# Mutating a minibinder against a Brassiceae RNase H type-1 domain-containing protein

The target was an RNase H type-1 domain-containing protein from Brassiceae.

Target sequence: MLVRYAESECQAWFDTNDVAQPMVQETNIANPQVISLGNICLLDGSWTTSANFSGLGWVWMDNTGNTQLMGMKNLPRRESALHSEVEALRWAMENMLQHSTCQRFGTDYKELIAMLDDPHAWPSFATELEKIETLRICFPEFSITHVPRARNQFSDFLAKNARSFHRELLFIGCSIPVWLPIPPQA

Starting minibinder: SLREVQKIVQEAVKSDEFDKIDVKKLQKLLPDDIEIELTVDPDEGSTSLFVYAKKKGKRRPIFYLQIRQ

Structure prediction before any mutation:
């Protein structure tokens, strides 16, 4: 199981270096009066009518609110903001399957939850939802919950920066990509 | 040091020279149990940087970055 190994080695790497990694420990501190969401993968899609890309972002946090892993990528601009959100969920699920035992997901996009509750009401998303249903076979304890936008700002930051990057980009790591600024809510 | 690795990667990304990173220089700045690989694929136009830890015969990814140049 990669969860304990990845968590331990990522922490060890940052602990042995002299550069602070403010997002690993500050996600929980930035909101000190709010109870941790537990072991969860927060996700967000980013979309505008003018961008060349849709942006996808996710952040896996453990039970103590510490960031364990995050991802950001872009892909050719999807048909809508909701299409981008569905792609963000699919990609987050693929990464949790590969790198974690996490089966809980969080979104600030209520339509995504409604769509998963009644997928045949959304026929233009049939292909995307079929991919998610296939992945769900690998998540026997799958759950997805709504989180307020205030609790999802880090995933949003990653997705927006992926959307606006000038080239095709794929990043998975234990800290913010080095060329990005510290997020405003960190 | 990690700071030096981060600076080199950041400069290469900002200057659009990610494919020209000197991986041997980065490896010298990292602990012996951390390995770094750079793959340039000229047919795909992509460059991938993979940093991972080796422990008990297993490889654990620390981070992965791919940019199409």
């Amino acid at each position: 199981m990669l969860v304990r190994y990845a968590e331990s080695e990522c922490q060890a790497w940052f602990d042995t270096n002299d550069v602070a990694q403010p997002m690993v420990q500050e996600t929980n501190i930035a909101n000190p009066q709010v109870i941790s969401l537990g072991n969860i993968c927060l996700l967000d899609g980013s979309w505008t009518t003018s961008a060349n890309f849709s942006g996808l972002g996710w952040v896996w946090m453990d039970n103590t609110g510490n960031t364990q892993l995050m991802g950001m990528k872009n892909l050719p601009r999807r048909e809508s903001a909701l299409h981008s959100e569905v792609e963000a969920l699919r990609w987050a699920m693929e990464n949790m399957l590969q790198h974690s035992t996490c089966q809980r997901f969080g979104t600030d996009y209520k339509e995504l939850i409604a769509m998963l509750d009644d997928p045949h009401a959304w026929p233009s998303f049939a292909t995307e939802l079929e991919k998610i249903e296939t992945l769900r076979i690998c998540f026997p304890e799958f759950s997805i919950t709504h989180v307020p936008r205030a609790r999802n700002q880090f995933s949003d930051f990653l997705a927006k920066n992926a959307r606006s990057f000038h080239r095709e980009l794929l990043f998975i790591g234990c800290s913010i990509p080095v060329w990005l600024p510290i997020p405003p809510q960190a | 040091s990690l700071r030096e690795v981060q600076k080199i990667v950041q400069e290469a990304v900002k200057s659009d020279e990610f494919d020209k990173i000197d991986v041997k220089k980065l490896q010298k700045l990292l602990p012996d149990d951390i390995e770094i690989e750079l793959t340039v694929d000229p047919d795909e136009g992509s460059t991938s940087l993979f940093v991972y830890a080796k422990k008990k015969g297993k490889r654990r990814p620390i981070f992965y970055l791919q940019i199409r140049q």

Nothing was tested in the laboratory, so all structures and effects on binding are computed predictions.

## K14L + A53R + Q69N

Predicted binding improved with K14L + A53R + Q69N. In the binder's first helix, K14 had only grazed target W179, whereas leucine packed against it, a natural pairing of hydrophobic side chain and aromatic ring. R53, in strand 2, made no lasting contact, and loop residue N69 stayed marginal to target R167. The binder also shifted, bringing its R60 onto target W60 and its P61 onto target H99 and I172. Leucine was a plausible contributor, though no mutation was isolated. This variant became the parent sequence, the base for further mutations and the standard for comparison.

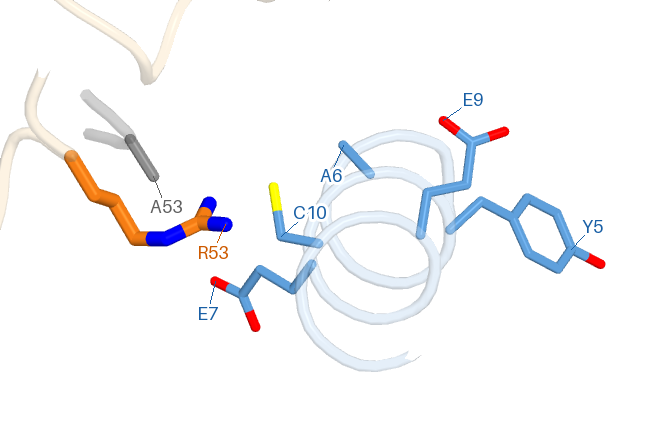
A53R near target Y5, E7, E9 and C10, with the old side chain gray, the new one orange and target residues blue. These views use one predicted model apiece and draw its polar contacts as dashes; a bond that most other predictions lack is treated as absent in the text.

## Q10Y + Y64N + Q66V

The Q10Y + Y64N + Q66V variant was predicted to bind far more weakly. Binder Y10 still lay against target V178 and W179. In strand 3, N64 kept the backbone hydrogen bond to target I172 but lost tyrosine's packing on target L170, which V66 now touched. Replacing an aromatic ring with a small polar amide may have been costly, but the three effects could not be separated.

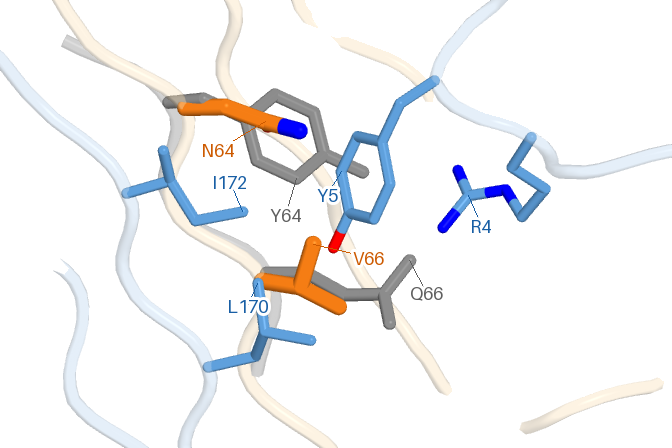
Y64N and Q66V with target R4, Y5, L170 and I172.

## D16T + R53Y

D16T + R53Y sharply reduced predicted binding. Binder loop residue D16 had formed a salt bridge with target R167, which uncharged threonine could not replace. Position 53 had no stable contact before or after, and the binder adopted a different pose.

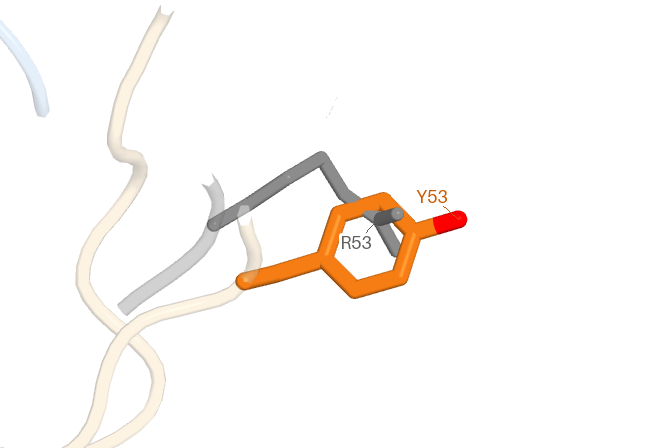
R53Y, with no target residue near enough to be drawn.

## R53Y

With R53Y alone, predicted binding was essentially unchanged, and the parent sequence was retained. The tyrosine merely brushed target E9, A12 and W13. This pointed to D16T, and probably its lost salt bridge, as the main problem in the preceding pair.

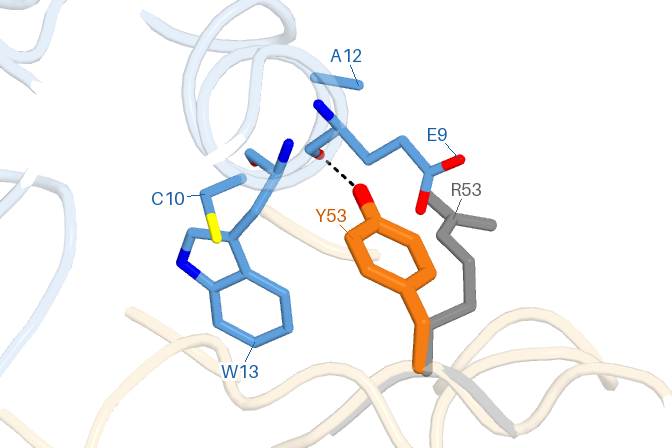
R53Y beside target E9, C10, A12 and W13.

## I62V

I62V was predicted to bind much more weakly. This strand 3 residue kept its backbone hydrogen bond to target C174, but valine, one carbon smaller, no longer packed on target W13. As the binder shifted, its L2 also left target W13 and its L14 left target W179. A small loss of bulk apparently disturbed packing well beyond the mutated site.

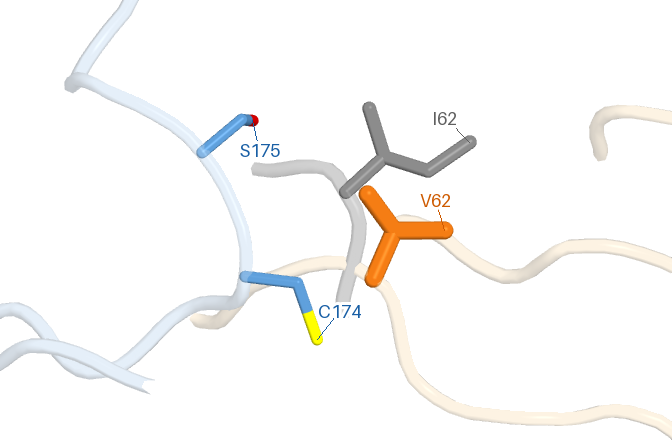
I62V beside target C174 and S175.

## Q6F + D33R + L65I

Q6F + D33R + L65I left predicted binding about where it was. Binder F6 kept glutamine's contact with target V178 but not with W13, and I65 packed on target F171 and W179 as leucine had. In a binder loop, R33 gained a salt bridge to target D18. New salt bridges also formed elsewhere, perhaps offset by lost packing, and the variant was not kept.

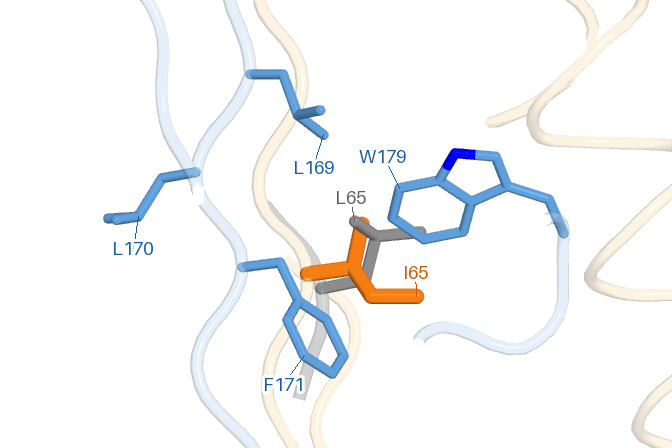
L65I with target L169, L170, F171 and W179.

## L2P

Predicted binding fell with L2P. At the start of the binder's first helix, proline packed on target W13 just as leucine had. Binder R60 and P61 lost contacts, but they had also done so with R53Y at no cost, so the contacts did not explain the decline.

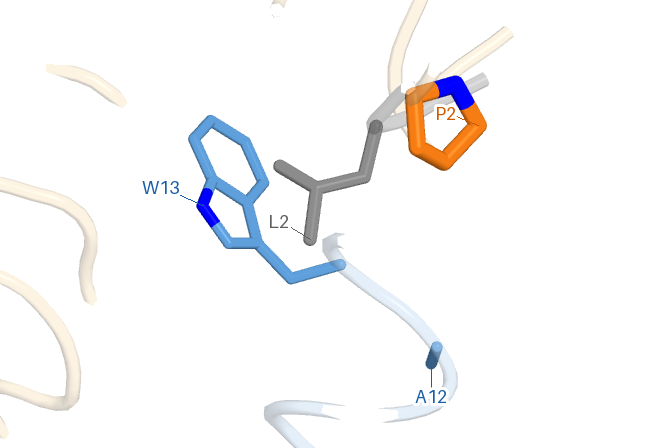
L2P beside target A12 and W13.

## Q10M + R53F + Y64K

Q10M + R53F + Y64K greatly reduced predicted binding. Binder M10 reached target W179 but not V178, F53 picked up target Q11, and K64 preserved tyrosine's contacts with target L170 and I172. Meanwhile, binder V13 lost its packing on target F165 and W179, and binder L14 came away from W179. This loosening of the helix may have mattered most, though it could not be traced to one mutation.

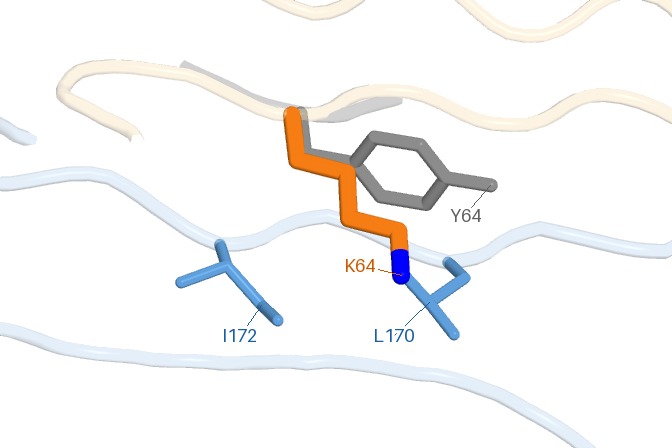
Y64K with target L170 and I172.

## Q10K + L65I

The Q10K + L65I variant was predicted to bind more tightly and became the parent sequence. Both binder positions kept their partners: K10 packed on target V178 and W179, and I65 on target F171 and W179. Lysine's long carbon chain can cover a hydrophobic surface while its charge stays in water, and isoleucine's branching suits a strand. Either might have helped, but the contacts did not reveal the source of the gain.

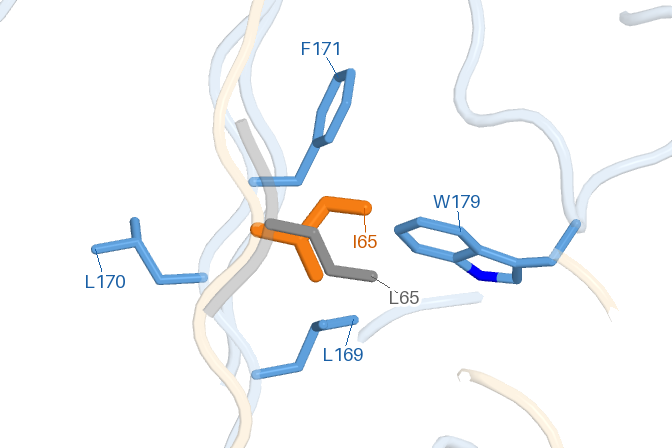
L65I among target L169, L170, F171 and W179.

## K10V + P61H

A large drop in predicted binding followed K10V + P61H. The shorter V10 touched target W179 but lost V178, and in strand 3, H61 traded proline's packing on target W13 for glancing contacts. Binder V9, V13 and L14 also lost their hold on the target's V178 and W179 loop, suggesting that the helix was less well seated.

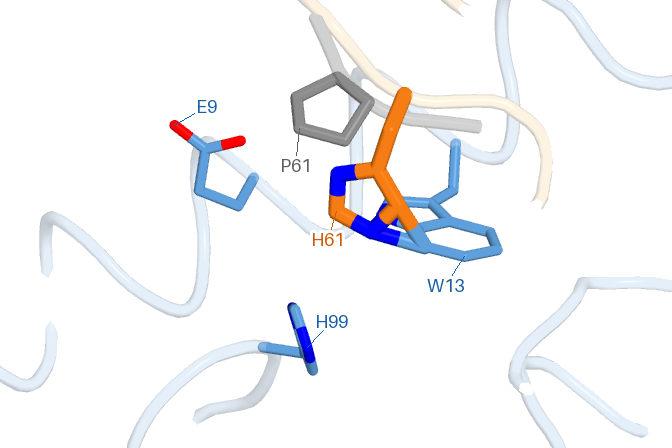
P61H near target E9, W13 and H99.

## Q66R

Q66R made no appreciable difference to predicted binding and was not carried forward. Arginine kept the backbone hydrogen bond to target L170 and added packing against it. This strand 3 position appeared to contribute chiefly through its backbone.

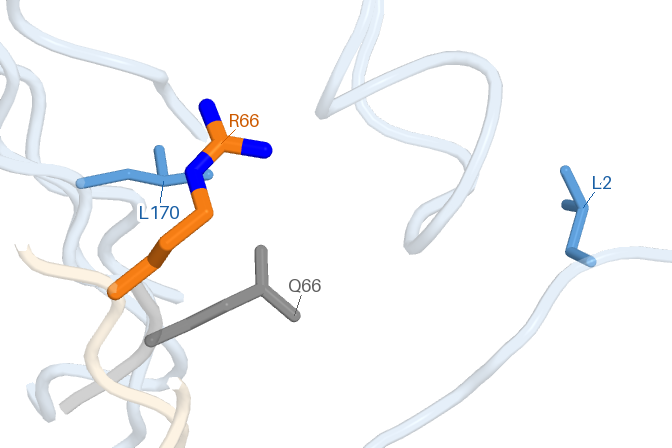
Q66R with target L2 and L170.

## V13P + Y64F

V13P + Y64F was predicted to bind far more weakly. Binder V13 had packed on target F165 and W179, whereas proline touched only R167, and neighboring helix residues lost contacts too. F64 retained the backbone bond to target I172 and the packing on L170, exchanging packing on I172 for C10 and W13. Proline, which lacks the amide hydrogen needed within a helix, was the likelier cause, although it was not tested alone.

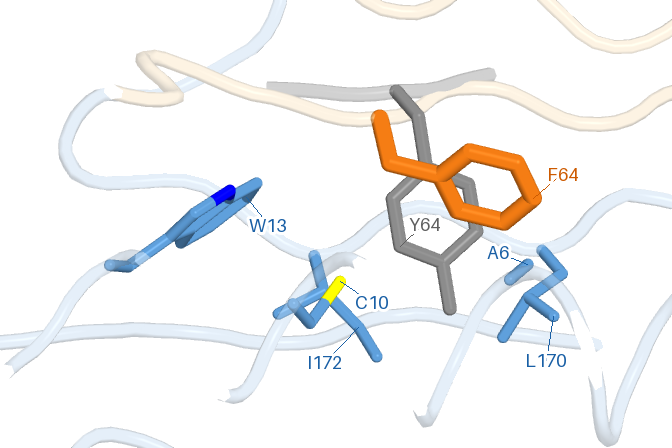
Y64F among target A6, C10, W13, L170 and I172.

## P61D

Predicted binding was little changed by P61D, so the parent sequence stood. Aspartate gave up proline's packing on target W13 and scarcely reached target E9 and C174. That packing therefore seemed dispensable, which cast suspicion on K10V in the earlier pair without clearing P61H.

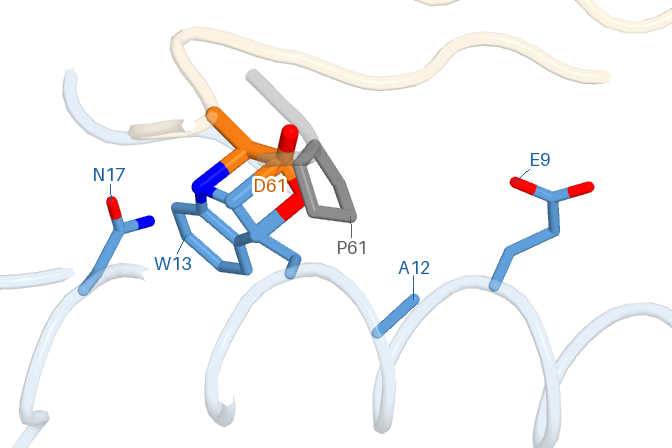
P61D near target E9, A12, W13 and N17.

## Y52L + K58R

Y52L + K58R had no clear effect on predicted binding and was not adopted. Neither binder position, in strands 2 and 3 respectively, engaged the target consistently before or after mutation.

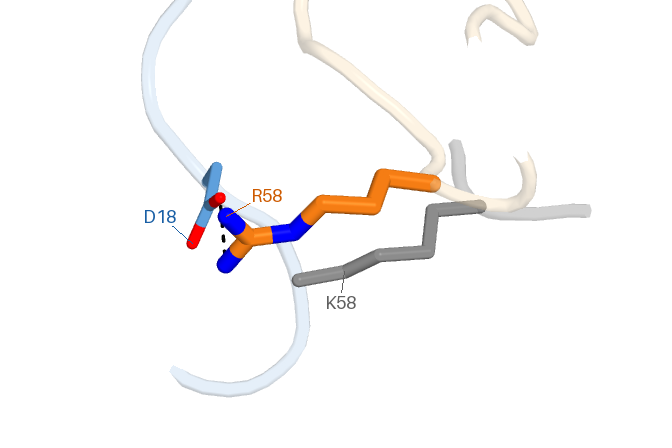
K58R near target D18.

## I65K

I65K severely reduced predicted binding. Binder I65 had packed against target F171 and W179, and with lysine there the complex could not be modelled reliably. Since leucine and isoleucine both fitted, the likely problem was burying a charge against these aromatic rings.

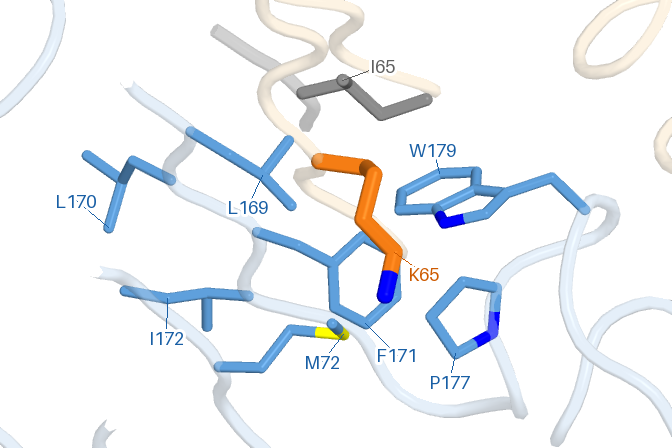
I65K laid onto the parent's pose, with target M72, L169, F171, I172, P177 and W179.

## V9F + V13F + K55H

The V9F + V13F + K55H variant was predicted to bind much more weakly. In the binder helix, F9 lost valine's packing on target V178 and only skimmed W179, while F13 lost both target F165 and W179. Position 55 remained out of steady contact. The rings were probably too bulky for spaces that had accommodated valines.

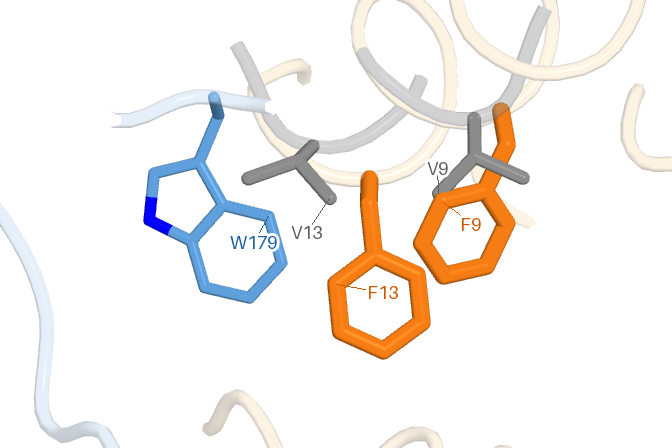
V9F and V13F beside target W179.

## Q6N + L14P

Predicted binding dropped steeply with Q6N + L14P. Binder Q6 had packed on target V178 and L14 on target W179, but the variant gave no trustworthy pose for comparison. Asparagine shortens the side chain and proline can disrupt a helix, so either could have contributed.

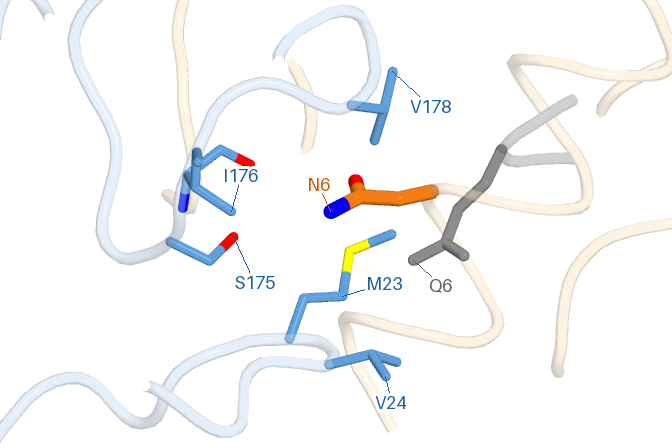
Q6N laid onto the parent's pose, with target M23, V24, S175, I176 and V178.

## P61I

P61I was predicted to bind more tightly and was kept. Where proline had packed on target W13, isoleucine packed on target I172. The binder shifted, its D16 gaining a hydrogen bond to target H166 and its V9 leaving target V178. Aspartate at this position had brought no gain, so the benefit probably came from a hydrophobic, strand-friendly side chain meeting I172.

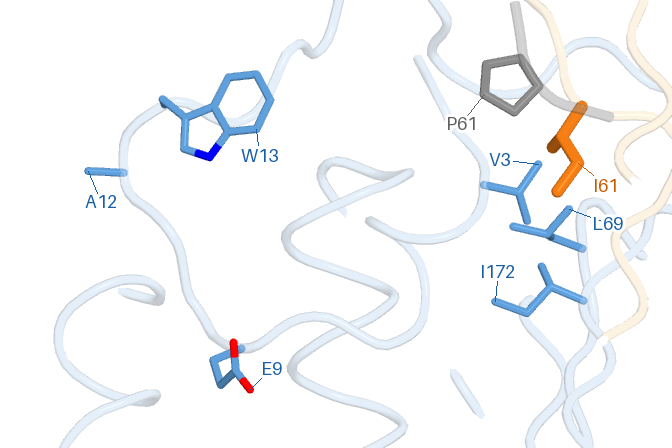
P61I among target V3, E9, A12, W13, L69 and I172.

## The resulting design and what the predictions favor

The best design carried Q10K + K14L + A53R + P61I + L65I + Q69N. It was predicted to bind far more tightly than the starting minibinder, with a confidently modelled interface.

Final sequence: SLREVQKIVKEAVLSDEFDKIDVKKLQKLLPDDIEIELTVDPDEGSTSLFVYRKKKGKRRIIFYIQIRN

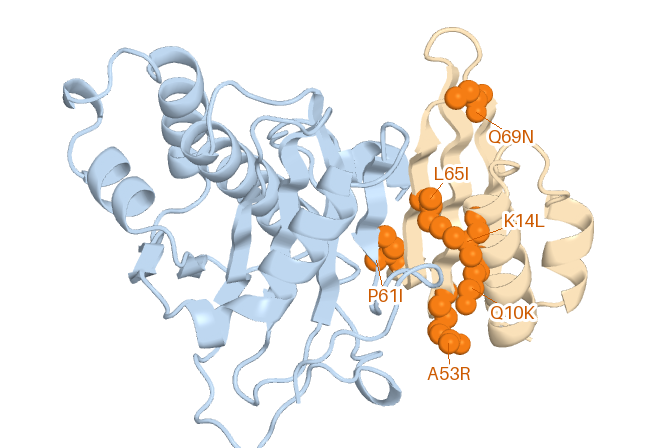
The final complex, with the target pale blue, the binder pale orange and side chains that differ from the start as orange spheres.

The predictions favored a binder strand paired along the target's exposed backbone, with hydrogen bonds from binder positions 62, 64, 66 and 68 to target C174, I172, L170 and E168. Hydrophobic side chains lined this pairing: binder I61 on target I172, F63 on F171, Y64 on L170, I65 on F171 and W179, and I67 on F165, R167 and L169. Position 62 preferred isoleucine to valine, while 66 accepted glutamine or arginine.

They also favored an intact helix against target F165, V178 and W179, with Q6, a long side chain such as lysine at 10, compact valine at 13 and leucine at 14, although these preferences came from combined mutations. Two salt bridges completed the interface, binder D16 to target R167 and binder R68 to target E168.

The predictions argued against lysine at binder position 65, valine at 62 and proline at 2 and, less directly, against losing the acid at 16, placing proline at 13 or 14, or crowding 9 and 13 with aromatic rings.